# Shaping an antibody Fv against a bacterial SRPBCC protein

The target was a bacterial protein of the SRPBCC family. Its site spanned strands and neighbouring loops, with charged side chains lying beside a patch of prolines and phenylalanines.

Target sequence: MRIEFSEFIPLPAEDVFAYFRTPADWVRLYGFAGHSEDRGAGWYAVPLQRFPFPLVAKNTALELPRLAHWEFRGFWRGCGEVRITERPGGVQLEGYEEITARWLPGLSWLLARLFMEREFRRIWALGCRRLRRQAGEAVA

Starting antibody Fv: VH: EVQLVQSGAEVKKPGESLRISCKGSGYTFTSDSTTWVRQMPGKGLEWMGRIFIDSSHTNYSPSFQGHVTISADKSISTAYLQWSSLKASDTAMYYCARVDEEFFDILDYWGQGTLVTVSS VL: DIQMTQSPSSLSASVGDRVTITCRASQSIGSFLNWYQQKPGKAPKLLIYAASILQSGVPSRFSGSGSGTDFTLTISSLQPEDFATYYCQQNVVQPPKTFGQGTKVEIK

HC and LC denote the binder's heavy and light chains, numbered sequentially rather than by an antibody scheme. Each candidate was compared with the parent sequence, meaning the best design up to that point. All structures and effects came from computation, and none was measured in the laboratory.

## 1. LC V93I

LC V93, in CDR-L3, nestled against target S36, E37, A45, P47 and P54. With isoleucine there, the candidate ranked far lower and was dropped. No reliable bound structure emerged, so the cause could only be inferred: this closely surrounded position probably lacked room for another methylene group.

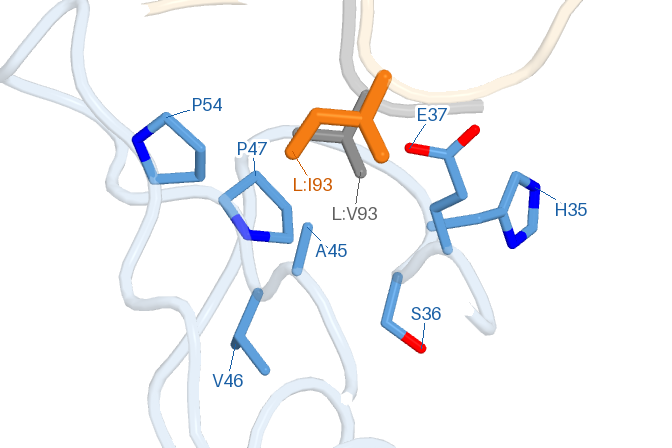
LC V93I near target S36, E37, A45, P47 and P54, with the old side chain in gray, the new one in orange and target residues in blue. Each close-up shows one of several predicted models, with close polar atoms joined by dashes; some don't hold up in repeat predictions, and the text doesn't count them.

## 2. HC D54R/F103V

HC D54 in CDR-H2 formed a salt bridge with target R73, while HC F103 in CDR-H3 rested on target R102. Predicted affinity fell sharply when both were replaced, and the parent sequence stayed. The binder's placement became uncertain. Facing target R73 with another arginine plausibly turned attraction into repulsion, but that effect could not be separated from the valine's.

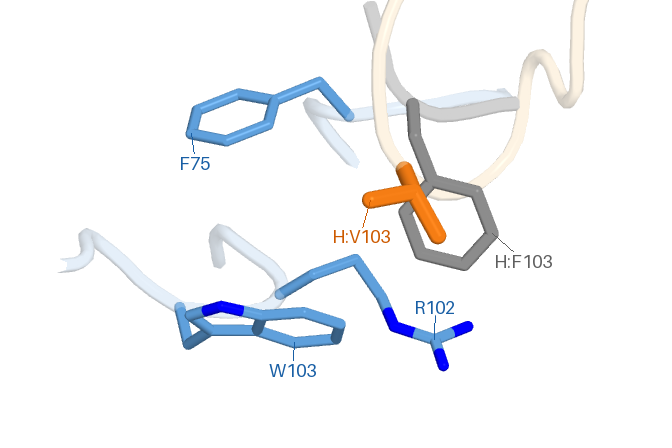
HC F103V with target F75, R102 and W103.

## 3. HC E101Q/F103Q

Both changes lay in CDR-H3, where HC E101 only brushed target R39, R73 and G74, and HC F103 leaned on target R102. This candidate underperformed in silico and was set aside. Its contacts could not be modelled with confidence. Neutralising a glutamate near arginines may have cost electrostatic attraction, which acts even without close contact, although either change could have been responsible.

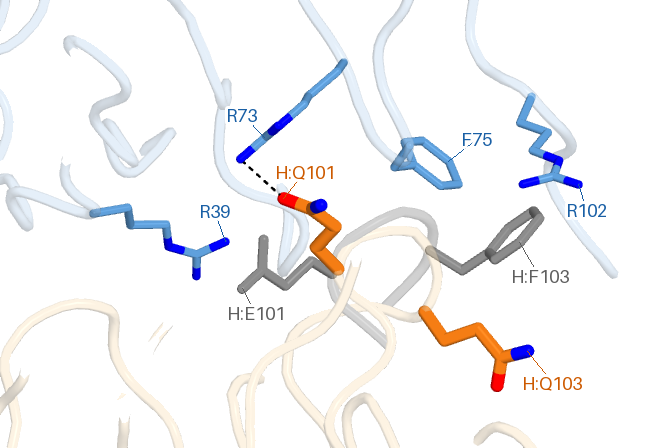
HC E101Q/F103Q with target R39, R73, F75 and R102.

## 4. LC P95K

LC P95 in CDR-L3 lay against target E37. The lysine variant was predicted to bind much more weakly, so proline stayed. A salt bridge to E37 was conceivable on paper, but no dependable complex was obtained. Proline restricts the backbone, and its removal may have loosened the loop.

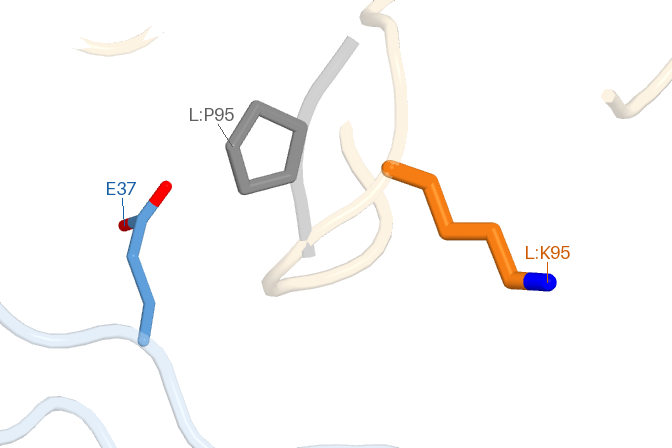
LC P95K beside target E37.

## 5. LC P95E

The same proline, in contact with target E37, next became glutamate. The candidate ranked far below the parent sequence and was discarded, again without a well-defined binding mode. Repulsion from E37 may have contributed. However, since opposite charges both fared badly, loss of proline's shape and rigidity was the simpler inference.

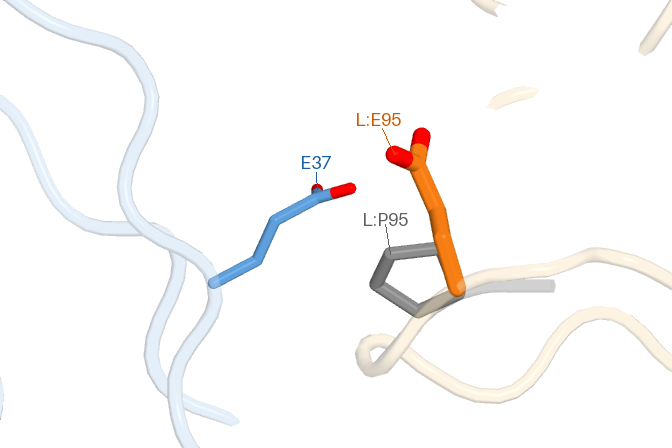
LC P95E beside target E37.

## 6. LC I53V/K97S

LC I53 in CDR-L2 had no consistent contact with the target, and LC K97 in CDR-L3 merely grazed target E37. Together the changes brought a large fall in predicted affinity, and neither was kept. The complex was too uncertain to interpret, and the sparse original contacts did not explain the result. An indirect effect on loop support or local charge was possible.

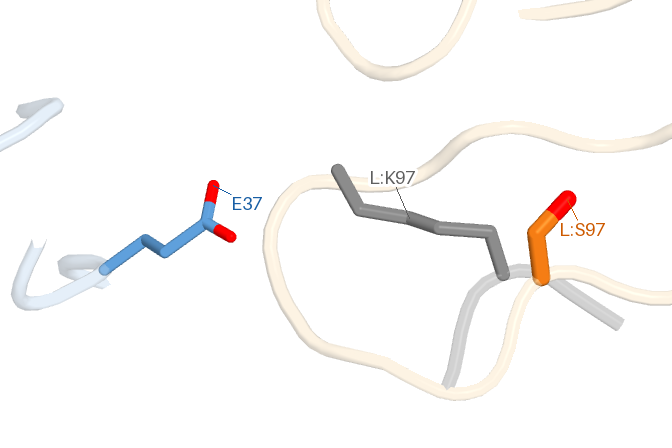
LC K97S near target E37.

## 7. HC F52E

The ring of HC F52, in CDR-H2, lay across target E37 and R39. Its glutamate replacement underperformed by a wide margin in silico, leaving the parent sequence in place. No trustworthy arrangement on the target was found. The change probably removed a useful flat packing surface, while also bringing negative charge close to E37.

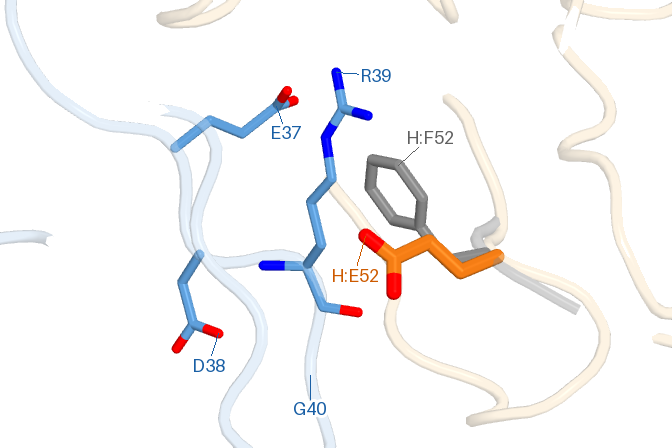
HC F52E, superimposed on the parent's pose, with target E37, D38, R39 and G40.

## 8. HC H57T/D105Y

HC H57 in CDR-H2 hydrogen-bonded to the backbone of target D38 and touched D38, R39 and G40. HC D105 in CDR-H3 made a salt bridge with target R39, though it also sat near the like-charged target E37. The double change ranked far lower and was not retained. It gave no reliable complex. Losing the hydrogen bond, losing the salt bridge or accommodating a bulky tyrosine could each have been to blame.

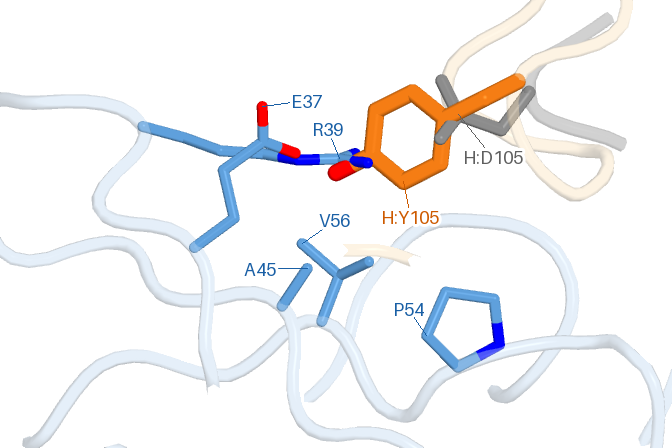
HC D105Y, superimposed on the parent's pose, with target E37, R39, A45, P54 and V56.

## 9. LC F32Y

LC F32 in CDR-L1 contacted target P52 and the target's own F32. With tyrosine in its place, predicted affinity rose, and this candidate became the parent sequence.

LC Y32 packed against target F51 and P52 and hydrogen-bonded to the backbone of target L48 and F51. The likely advantage was that tyrosine kept an aromatic ring for the nonpolar loop while adding a hydroxyl for its exposed main chain. Even a hydrophobic loop can offer polar partners through its backbone.

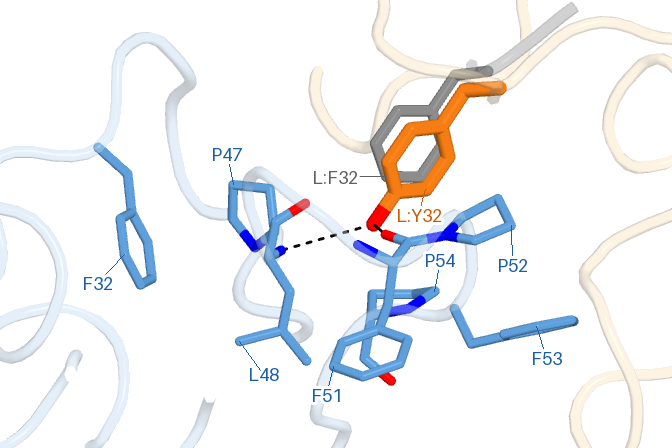
LC F32Y with target F32, L48, F51, P52 and F53.

## 10. LC V93P/Q94E

In CDR-L3, LC V93 touched target S36, E37, A45, P47 and P54, and LC Q94 rested against target H35. The candidate outperformed the parent sequence in silico, and both changes were carried forward alongside LC F32Y.

LC P93 still met target A45, P47 and P54 but no longer S36 or E37, while LC E94 remained against target H35. A compact proline may have fitted the nonpolar patch and stiffened the loop, consistent with the poor showing of the larger isoleucine. Neither change was tested alone, however, so the credit belonged to the pair.

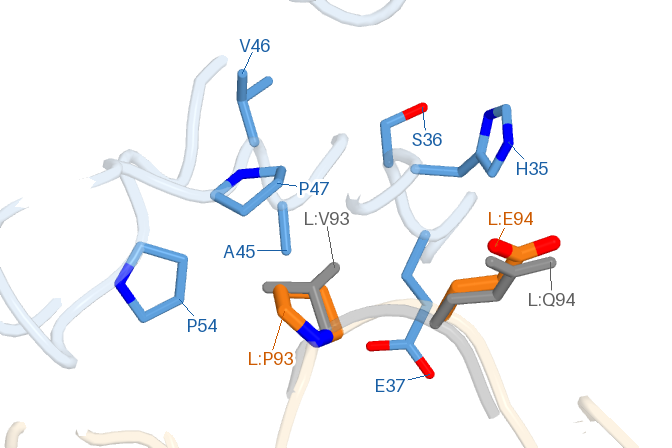
LC V93P/Q94E with target H35, A45, P47 and P54.

## 11. LC A50L

The methyl group of LC A50, in CDR-L2, sat against target P52. With leucine there, the binder was predicted to bind far more weakly, and alanine was retained.

Leucine still reached P52, but other contacts disappeared: the backbone hydrogen bond between HC E102 and target F75, the packing of HC F103 on target R102, and the hydrogen bond from LC Y32 to target L48. The larger side chain probably acted as a wedge, disturbing the fit of both chains.

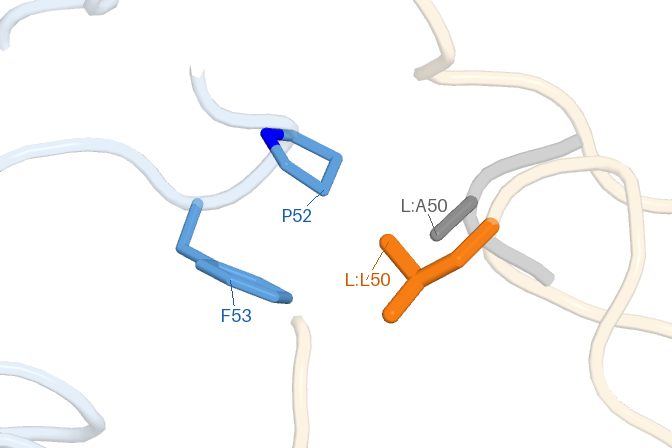
LC A50L with target P52 and F53.

## 12. HC F103S

HC F103, whose ring lay on target R102, was now changed on its own. The serine variant ranked higher and became the parent sequence.

HC S103 stayed against R102 and also hydrogen-bonded to it. It took over from HC E102 the backbone-to-backbone hydrogen bond with target F75, while E102 gained a backbone hydrogen bond to target R77. Farther away, framework residue LC Y49 came into contact with target F53, and HC D105 was no longer close to target E37.

A small polar residue apparently let CDR-H3 settle more favourably. Valine and glutamine had each been tried here only with a second change, so those candidates had never shown that the aromatic ring was needed.

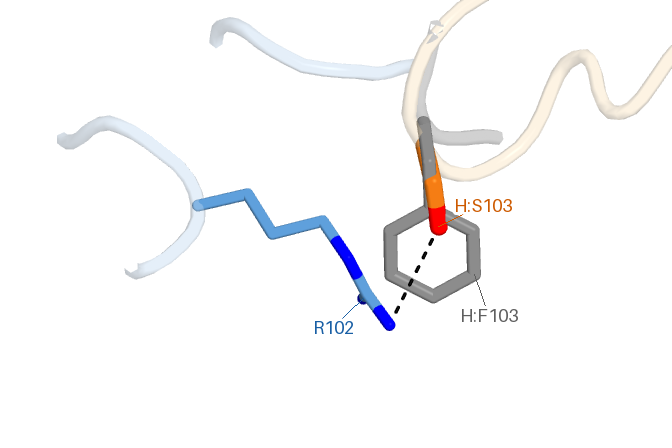
HC F103S beside target R102.

## 13. LC P95Q

LC P95, still against target E37, was exchanged for uncharged glutamine. Predicted affinity fell, and the change was rejected.

LC Q95 made only glancing contact with E37. HC F52 lost its packing on that target residue, and HC D105 again lay near its like charge. Also gone were a salt bridge that HC E101 had by then formed with target R39 and the backbone hydrogen bond from HC E102 to target R77. Positive, negative and neutral replacements had all ranked lower, suggesting that proline's geometry helped organise the surrounding interface.

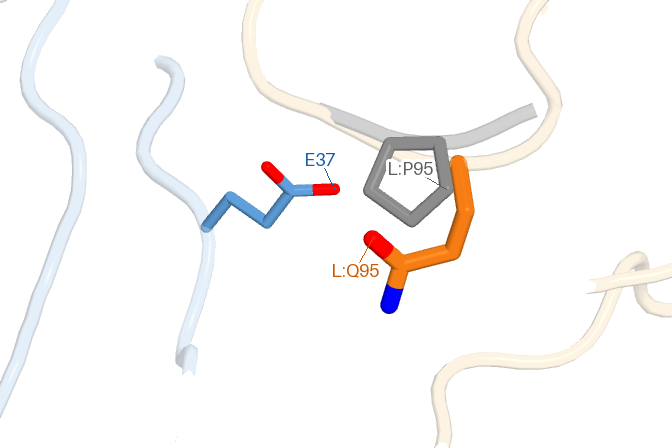
LC P95Q beside target E37.

## 14. HC F52E

The change from candidate 7 was repeated in the updated parent sequence, where HC F52 still covered target E37 and R39. The candidate ranked much lower and was not kept.

This time the contacts could be read. HC E52 lay against target R39 and formed salt bridges with R39 and R73. Meanwhile HC E102 lost its backbone hydrogen bond to target R77, and HC S103 lost both its backbone bond to target F75 and its packing on target R102. The new charge pairs apparently could not make up for the missing ring and the disturbed CDR-H3.

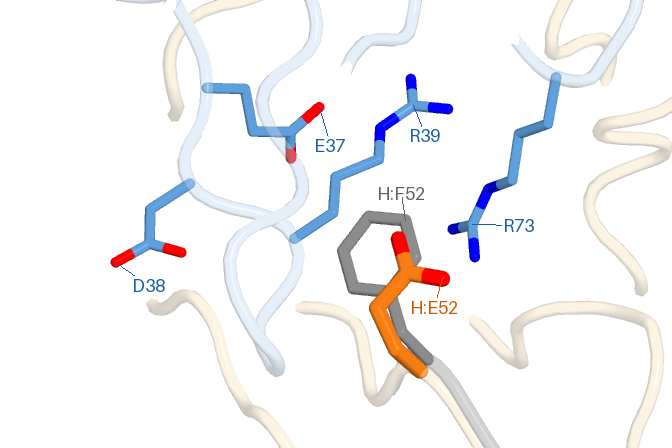
HC F52E with target E37, D38, R39 and R73.

## The resulting design and the target's preferences

The best design was candidate 12, which carried LC F32Y/V93P/Q94E and HC F103S. It ranked far higher than the starting Fv, and its interface was predicted with confidence.

Final sequence: VH: EVQLVQSGAEVKKPGESLRISCKGSGYTFTSDSTTWVRQMPGKGLEWMGRIFIDSSHTNYSPSFQGHVTISADKSISTAYLQWSSLKASDTAMYYCARVDEESFDILDYWGQGTLVTVSS VL: DIQMTQSPSSLSASVGDRVTITCRASQSIGSYLNWYQQKPGKAPKLLIYAASILQSGVPSRFSGSGSGTDFTLTISSLQPEDFATYYCQQNVPEPPKTFGQGTKVEIK

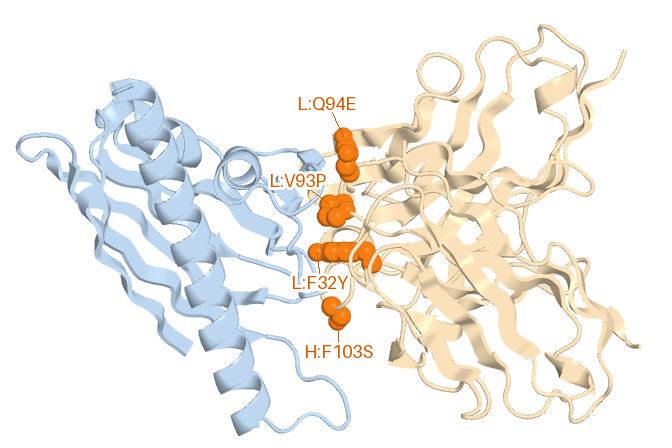
The whole final complex, with the target in pale blue, the binder in pale orange and the side chains that differ from the start as orange spheres.

On the charged part of the site, the predictions favoured complementary partners: acidic HC D54, E101, E102 and D105 for the group of target arginines R39, R73 and R77, and HC R50 and N59 for target E37. HC S55 and H57 bonded to the nearby target backbone. These roles rested mainly on modelled contacts, since none of these positions was changed alone. Single changes gave firmer support to an aromatic ring at HC 52 and a small hydrogen-bonding residue at HC 103.

Along the proline-rich target loop from P47 to P54, the predictions favoured a close light-chain fit, with tyrosine at LC 32 to reach the backbone, a small side chain at LC 50, and proline at LC 93 together with glutamate at LC 94. Beside target E37, they consistently preferred proline at LC 95. They disfavoured extra bulk at LC 50 or 93, and trading the rings of HC F52 or LC P95 for flexible polar side chains, even where a new salt bridge was on offer.